Designing a nanobody against a Nocardia phosphopantetheine-binding protein

This site on the phosphopantetheine-binding protein from Nocardia poses a problem of mixed chemistry. Its largely helical surface sets greasy leucines and valines among acidic and basic side chains, so a binder must cover the former without burying the latter unpartnered. All structures and binding outcomes described here are computed, not measured.

Target: MANETPTFHIVRQRLSEVLQIDETAIEPEAMLLALPGVDSLRLVEVVVRVENDLGVSLLNQEESLLKVRTVADLADLAELTERSR

Starting nanobody: QVQLQESGGGLVQAGGSLRLSCAASGTISSINDMGWYRQAPGKERELVAGINKDGSIHYADSVKGRFTISRDNAKNTVYLQMNSLKPEDTAVYYCAVIDIIDGSPLSLKFYWGQGTQVTVSS

Computed backbone of the complex, before any changes:
Amino acid sequence: MANETPTFHIVRQRLSEVLQIDETAIEPEAMLLALPGVDSLRLVEVVVRVENDLGVSLLNQEESLLKVRTVADLADLAELTERSR
Amino acid sequence: QVQLQESGGGLVQAGGSLRLSCAASGTISSINDMGWYRQAPGKERELVAGINKDGSIHYADSVKGRFTISRDNAKNTVYLQMNSLKPEDTAVYYCAVIDIIDGSPLSLKFYWGQGTQVTVSS
Repeated sequence: MANETPTFHIVRQRLSEVLQIDETAIEPEAMLLALPGVDSLRLVEVVVRVENDLGVSLLNQEESLLKVRTVADLADLAELTERSR
Repeated sequence: QVQLQESGGGLVQAGGSLRLSCAASGTISSINDMGWYRQAPGKERELVAGINKDGSIHYADSVKGRFTISRDNAKNTVYLQMNSLKPEDTAVYYCAVIDIIDGSPLSLKFYWGQGTQVTVSS
């Protein structure tokens, strides 16, 4: 559902840039920790870039971040946060 | 809970060197990743160098070959040796510690330092 939103495309683009992987390899259901080249430091950089793109705060949402597993989960959290500001 | 103490920033001429240190204190698990991010005015915060719990190291392309990251696990301290500094390296440098918590892929606790200014004059 959310995998074709503007927010999903932003998240996918930042993952592609930071991890240096093709956007077409980043499916909505892909597990974030299964993406090639991923580690915690690079995921934090992705989240920071998404925060800047959307003007939102994500890293301080510790309980919500615990529930994030897939690319779509991160995009859904970002979109929800954007709509709630 | 966790306090990060950064040191080593300052003003230096191009071609010079600086060494940043960041000591983590407080309650932190034995499993963590450490790194340095930087942010220049009007720019995004970017990962400069990282060292994972397993010892894996990575650098941003712009600093590779000039910067060296290391850690002392006994002191929970991460270092960034910055050589051949360029004006483009001017930024606030932030220490980060990521405490790894079991559970989901983003079950991480993030700690940021207050930042230390590095200014490289031409």

Residues are numbered sequentially along each chain, not by an antibody scheme. At the start, the binder's Asp33, Tyr37, Leu47 and Ile98 gather around target Leu41, while its Glu44 pairs with target Arg14 and Arg49. Its CDR3 loop reaches across to target Leu33, Leu43, Leu59 and Val68. Every substitution is in the binder, and each variant is built on and compared with the baseline, the best design so far.

1. Problem: Do leucine in place of Asn52 and glycine in place of Pro105 hurt or help binding? Solution: They are predicted to help, and the variant becomes the baseline. In CDR2, Leu52 gives up asparagine's hydrogen bond to target Asp39 but lies against both Asp39 and Leu41. In CDR3, Gly105 only grazes target Leu33 and Arg69, where proline rested. Better cover for the greasy Leu41 may explain the gain, though neither substitution is tested alone.

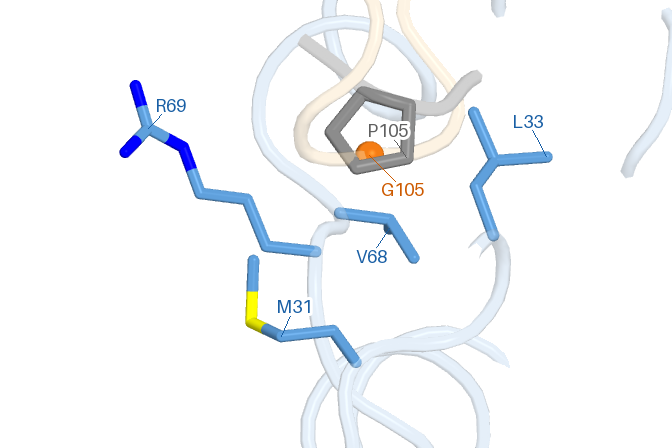
Glycine in place of Pro105 near target Leu33, Val68 and Arg69, with the old side chain gray, the new one orange and target residues blue. Here and below, any dashes link polar atoms that lie close in one sampled model; a bond that most other predictions lack is treated as absent in the text.

2. Problem: How does the variant with proline in place of Leu52 and threonine in place of Ile100 bind, compared with the baseline? Solution: It is predicted to bind far more weakly. No reliable pose emerges. Ile100 in CDR3 has no lasting target contact to lose, so suspicion falls on proline, which removes the leucine covering target Asp39 and Leu41 and may distort CDR2.

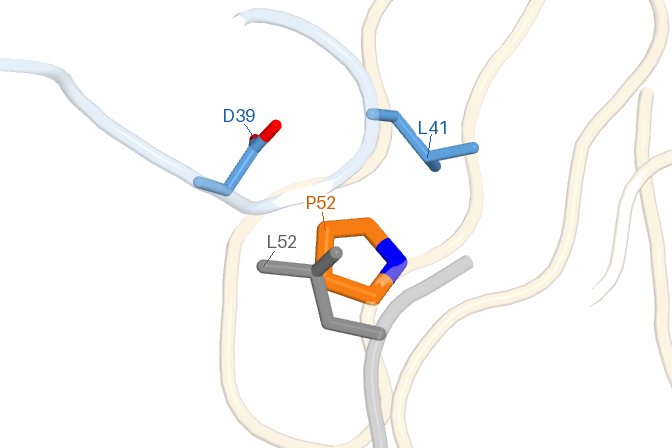
Proline in place of Leu52, with target Asp39 and Leu41.

3. Problem: Do serine in place of Asp33 and asparagine in place of Gly103 enhance affinity? Solution: No, predicted affinity is diminished. In CDR1, Ser33 keeps aspartate's hydrogen bond to target Ser40 and its contact with Leu41, while Asn103 loses glycine's faint touch on target Leu33. The binder's Tyr37, Glu44 and Leu47 each lose a contact, hinting at looser seating without revealing which substitution causes it.

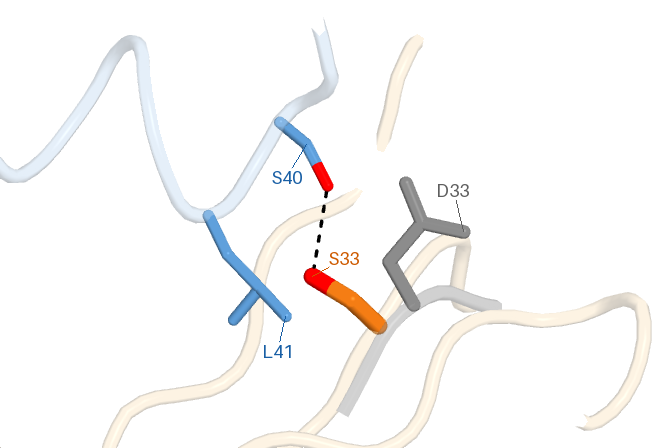
Serine in place of Asp33, with target Ser40 and Leu41.

4. Problem: Are aspartate in place of Gly50 and glutamine in place of Ser104 beneficial for engaging the target? Solution: No, they are predicted to be severely detrimental. The complex cannot be modelled with confidence. In the baseline, Gly50 of CDR2 lies just beside target Leu41, and Ser104 skims target Met31 and Arg69. Forcing a charged side chain against a leucine is the likelier cause.

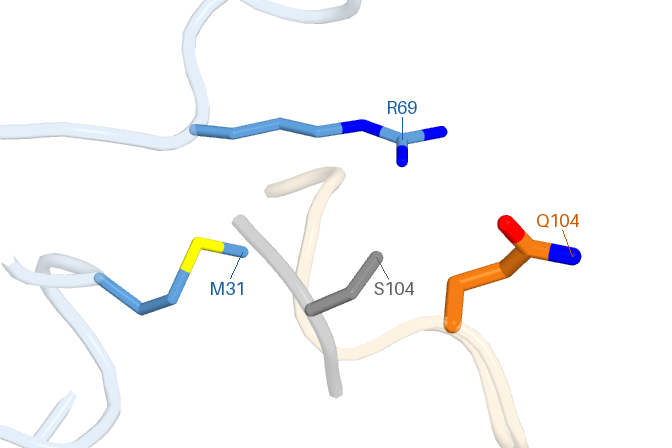
Glutamine in place of Ser104, laid onto the baseline's pose near target Met31 and Arg69.

5. Problem: With tryptophan in place of Ile51 and valine in place of Leu52, the variant binds about as well as the baseline: true or false? Solution: False; it is predicted to bind worse. Trp51, like isoleucine, hardly reaches target Leu41. The shorter Val52 still meets target Asp39 but lets go of Leu41, suggesting that reach matters here as well as greasiness.

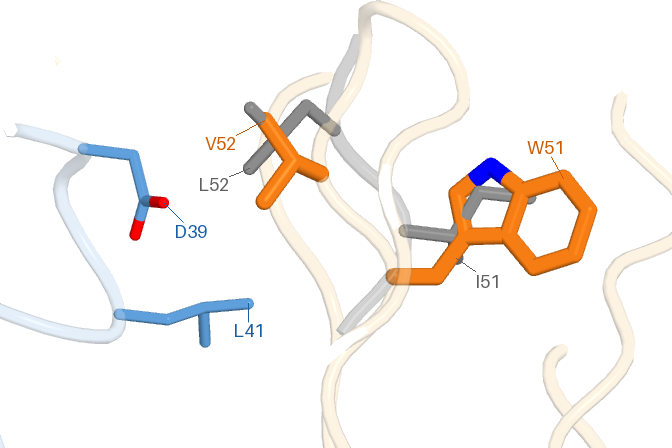
Valine in place of Leu52 and tryptophan in place of Ile51, with target Asp39 and Leu41.

6. Problem: Is binding hurt or helped by arginine in place of Leu52 and threonine in place of Ser107? Solution: It is hurt, by prediction. Arg52 forms a salt bridge with target Asp39 but abandons Leu41, while Thr107 settles against target Leu66, which serine only brushes. An exposed ion pair, competing with water, may be a poor trade for hydrophobic contact.

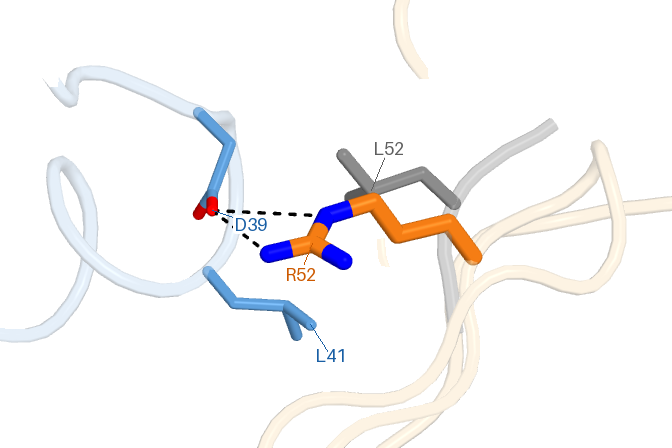
Arginine in place of Leu52, with target Asp39 and Leu41.

7. Problem: How does binding compare with glutamate in place of Ile51 and asparagine in place of Ser104? Solution: It is expected to match the baseline, which stays. Position 51 remains at the fringe of target Leu41, and Asn104 loses only glancing contacts with target Met31 and Arg69. The binder's Leu106 also slips off target Leu32. Neither substituted side chain appears to contribute much here.

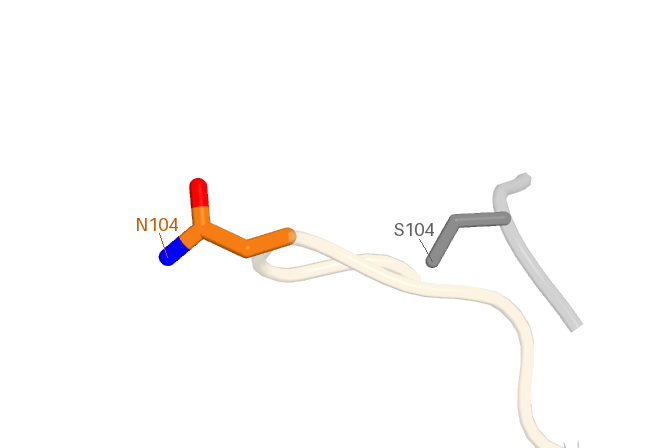
Asparagine in place of Ser104, with the old binder laid onto the new pose and no target residue near enough to draw.

8. Problem: Is affinity enhanced by valine in place of both Ile98 and Phe110? Solution: Yes, predicted affinity is greatly enhanced, and both valines enter the baseline. In CDR3, Val98 keeps target Ser40 and Leu41 but releases Val44, and Val110 keeps target Val44 but releases Leu59. The binder's Leu47 gains contact with target Arg42. Smaller side chains may let the surfaces seat better, but the contacts alone do not explain so large a gain.

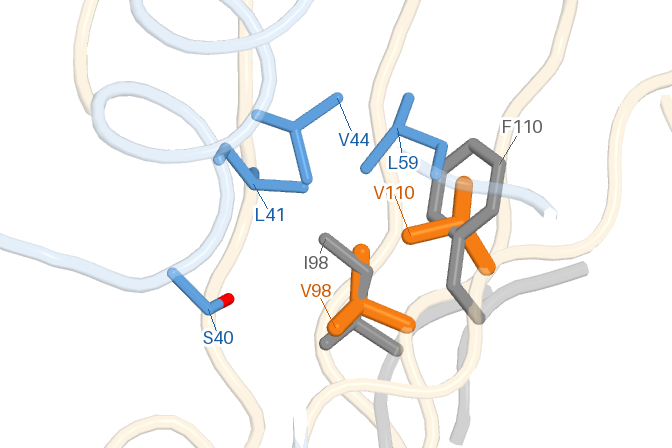
Valine in place of Ile98 and Phe110, with target Ser40, Leu41, Val44 and Leu59.

9. Problem: Can leucine in place of Ser104 and threonine in place of Ser107 be regarded as beneficial? Solution: No, they are predicted to be inconsequential, and are not kept. Position 104 now bonds to target Arg69 through its backbone, which leucine does as readily as serine. Thr107 leans on target Leu65, and the binder's Leu108 and Val110 add backbone hydrogen bonds to target Leu66 and Ser64, without evident benefit.

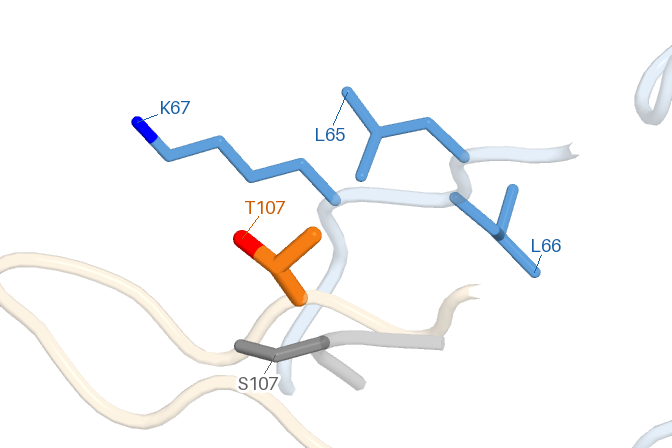
Threonine in place of Ser107, with target Leu65, Leu66 and Lys67.

10. Problem: True or false: proline in place of Val98 and phenylalanine in place of Leu108 leave binding about equal? Solution: False; modelled binding is worse. Pro98 retains target Ser40 and Leu41 and adds Val44. Phe108 trades leucine's contact with target Ser40 for a hydrophobic patch of Leu43, Val44, Val47, Leu59 and Leu65. Richer contacts do not account for a loss; strain from the proline or the bulky ring might.

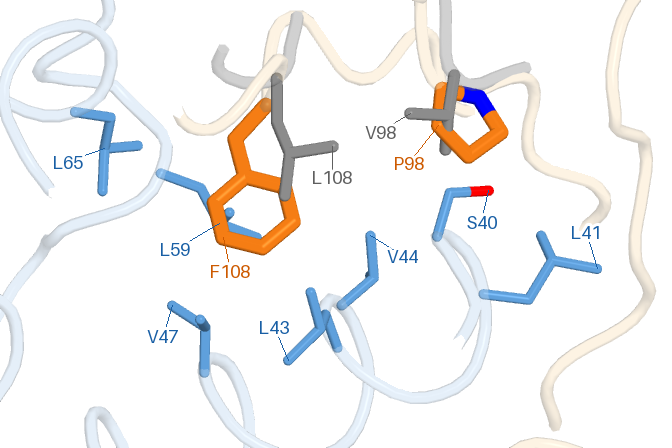
Phenylalanine in place of Leu108 and proline in place of Val98, with target residues including Leu41, Leu43, Val44 and Leu59.

11. Problem: Do tyrosine in place of Ser104 and alanine in place of Gly105 hurt or help? Solution: Neither, by prediction, so the baseline stands. Tyr104 loses the backbone hydrogen bond to target Arg69 and merely skims it and Met31. Ala105 rests on target Leu66, where glycine has no firm contact, and the binder's Leu108 reaches target Leu59. These small changes may cancel.

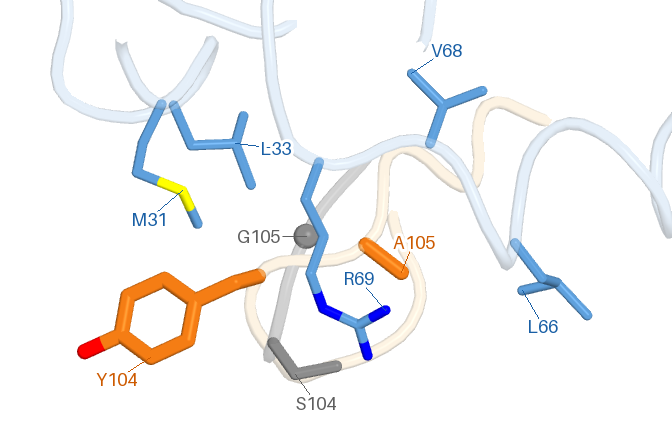
Alanine in place of Gly105 and tyrosine in place of Ser104, with target Met31, Leu66 and Arg69.

12. Problem: How does the variant with leucine in place of Ile100 and valine in place of Asp102 bind? Solution: It is predicted to bind more tightly, and becomes the baseline. Leu100 keeps isoleucine's contact with target Ser40 and extends to Leu33. The binder's Leu108 gains target Val44, though its Tyr37 loses some packing against Leu41. Position 102 makes no lasting contact either way. Leucine's reach is a plausible cause, but removing a negative charge near an acidic target could also help.

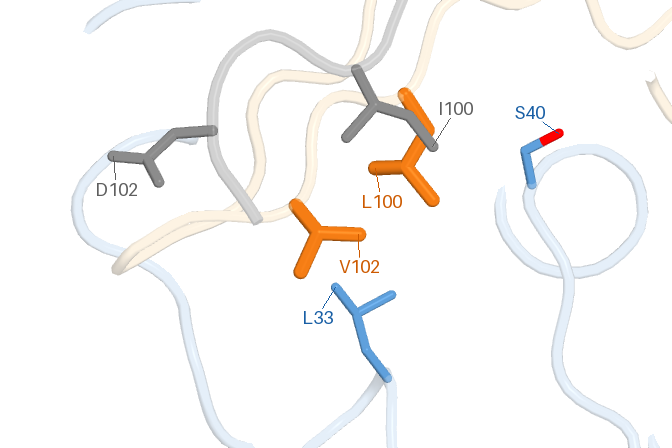
Leucine in place of Ile100 and valine in place of Asp102, with target Leu33 and Ser40.

13. Problem: Does affinity rise with isoleucine in place of Gly50 and proline in place of Leu108? Solution: No, predicted affinity falls sharply. No trustworthy pose is found. Proline removes the leucine resting on target Val44 and constrains CDR3. Position 50 has now fared badly with both a charged and a greasy side chain, suggesting a lack of room beside target Leu41, although each comes with another substitution.

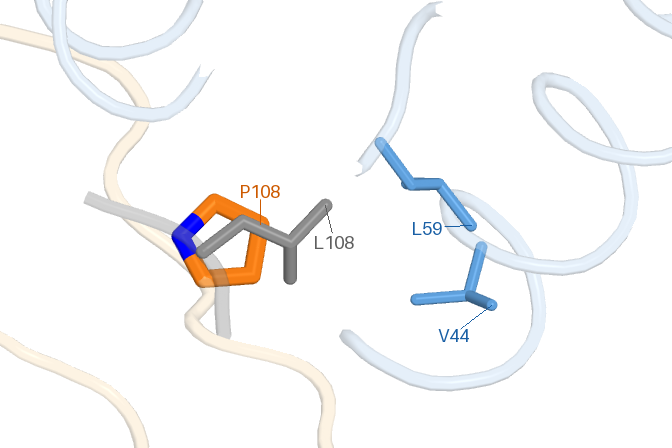
Proline in place of Leu108, with target Val44 and Leu59.

14. Problem: Are leucine in place of Gly35 and alanine in place of Leu52 beneficial? Solution: No, they are expected to be highly detrimental. In CDR1, Leu35 presses on target Leu41, which glycine only grazes, while Ala52 loses leucine's hold on Asp39 and Leu41. The binder's Tyr37 loses its hydrogen bond to the Leu41 backbone and shifts toward target Val48, bonding to Glu45 instead. The added bulk may wedge the surfaces out of register.

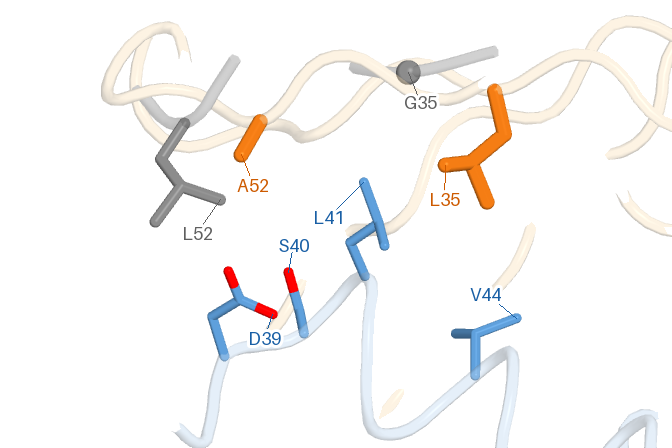
Alanine in place of Leu52 and leucine in place of Gly35, with target Asp39, Ser40, Leu41 and Val44.

15. Problem: Serine in place of Gly35 and lysine in place of Leu52 give binding about equal to the baseline: true or false? Solution: False; the prediction is worse. Lys52 preserves contact with target Asp39 and Leu41 and adds a salt bridge to Asp39, while Ser35 scarcely meets Leu41. Yet the binder's Tyr37 again loses its hydrogen bond and slides from target Val44 toward Val48. This repeated shift suggests that even a small side chain at position 35 is disruptive.

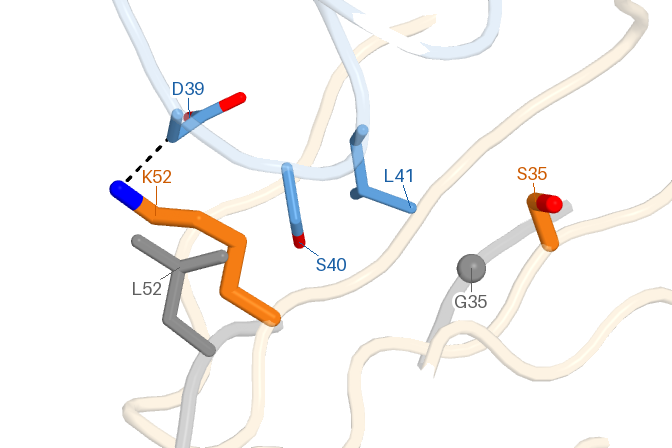
Lysine in place of Leu52 and serine in place of Gly35, with target Asp39, Ser40 and Leu41.

16. Problem: Do asparagine in place of Ile51 and glutamine in place of Leu106 help or hurt? Solution: They hurt predicted binding. Leu106 nestles among target Leu33, Leu43, Leu65 and Val68, with backbone hydrogen bonds to the last two, whereas Gln106 retains only Leu33. Position 51 stays peripheral and tolerates glutamate in variant 7, so a polar amide in this greasy pocket is the likelier cause.

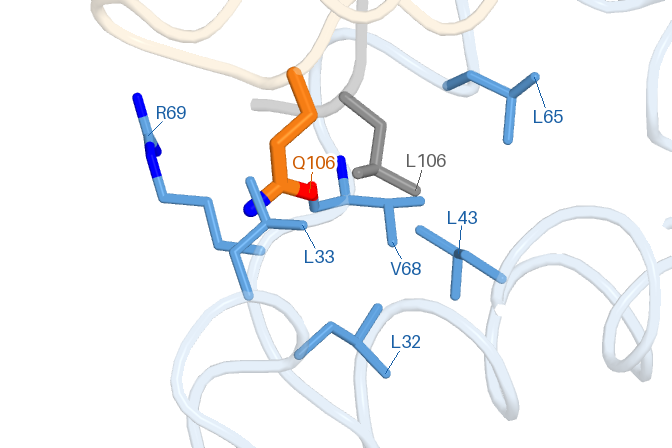
Glutamine in place of Leu106, with target Leu33, Leu43, Leu65 and Val68.

17. Problem: How does binding compare with leucine in place of Asp33 and arginine in place of Gly105? Solution: It is predicted to be far weaker. The binder adopts a different pose. Its new Leu33 cannot make aspartate's hydrogen bond to target Ser40, and leaves Leu41 for Val44 and Val48. Arg105 brings a positive charge close to target Arg69, which glycine only brushes. Either the lost bond or the repulsion could be responsible.

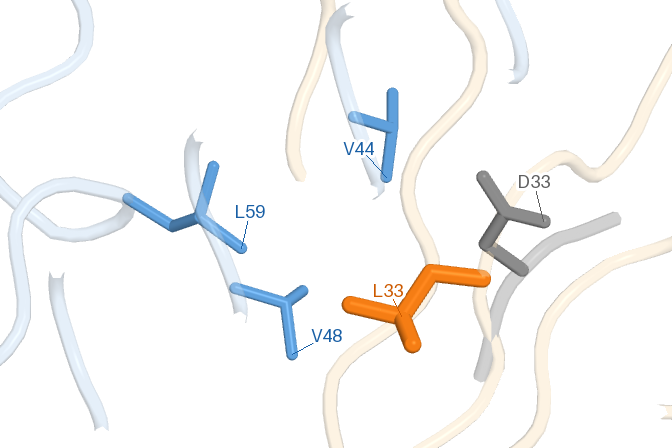
Leucine in place of Asp33, with the old binder laid onto the new pose near target Val44, Val48 and Leu59.

18. Problem: Do isoleucine in place of Leu106 and glycine in place of Ser107 enhance affinity? Solution: No, computed affinity is comparable, and the baseline stays. Ile106 exchanges target Leu43 for Leu32 but keeps the other pocket contacts and backbone bonds. Gly107, like serine, makes only light contact, while the binder's Ser104 and Gly105 gain hydrogen bonds to the backbone of target Leu66. The pocket seems to accept either branched hydrocarbon.

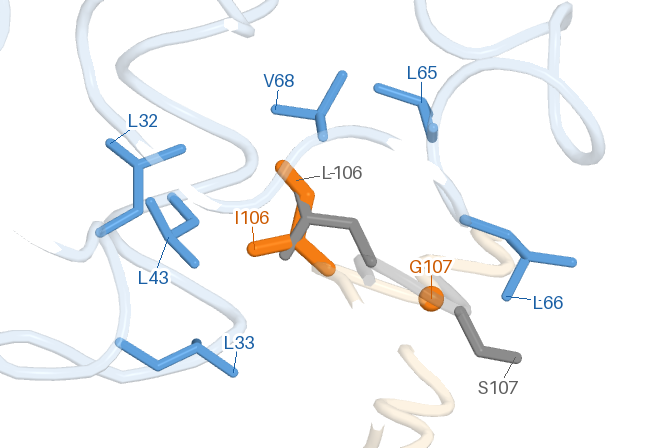
Isoleucine in place of Leu106 and glycine in place of Ser107, with target Leu32, Leu33, Leu43, Leu65 and Val68.

The best design overall is variant 12, carrying Leu52, Val98, Leu100, Val102, Gly105 and Val110. It is predicted to bind far better than the starting nanobody, with a confidently modelled interface.

Final nanobody: QVQLQESGGGLVQAGGSLRLSCAASGTISSINDMGWYRQAPGKERELVAGILKDGSIHYADSVKGRFTISRDNAKNTVYLQMNSLKPEDTAVYYCAVVDLIVGSGLSLKVYWGQGTQVTVSS

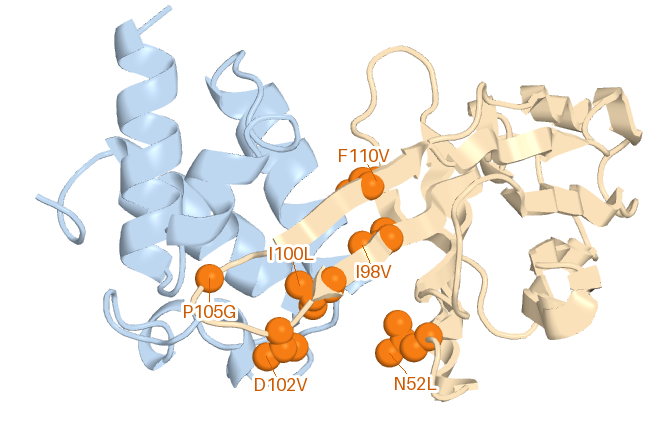
The whole final complex, with the target pale blue, the binder pale orange and side chains that differ from the start as orange spheres.

What does this target want from a binder? The predictions favor a close hydrophobic fit around target Leu41 and Val44, with leucine at binder position 52, valines at 98 and 110, and glycines leaving room at 35 and 50. In CDR3 they favor leucine at 100, reaching target Leu33, leucine at 108, and leucine or isoleucine in the pocket at 106. The favored design also retains its polar anchors: binder Asp33 to target Ser40, Tyr37 to the Leu41 backbone, Leu47 and His58 against Arg42, Glu44 to Arg14 and Arg49, and Lys109 to Glu62. Binder positions 51, 104 and 107 appear more forgiving.

Because the substitutions come in pairs, individual effects remain inferences. With that caution, the predictions argue against side chains at 35 or 50, short or basic residues at 52, proline at 52, 98 or 108, a polar residue at 106, replacing Asp33, and positive charge beside target Arg69. They favor a good fit over simply adding bulk or contacts.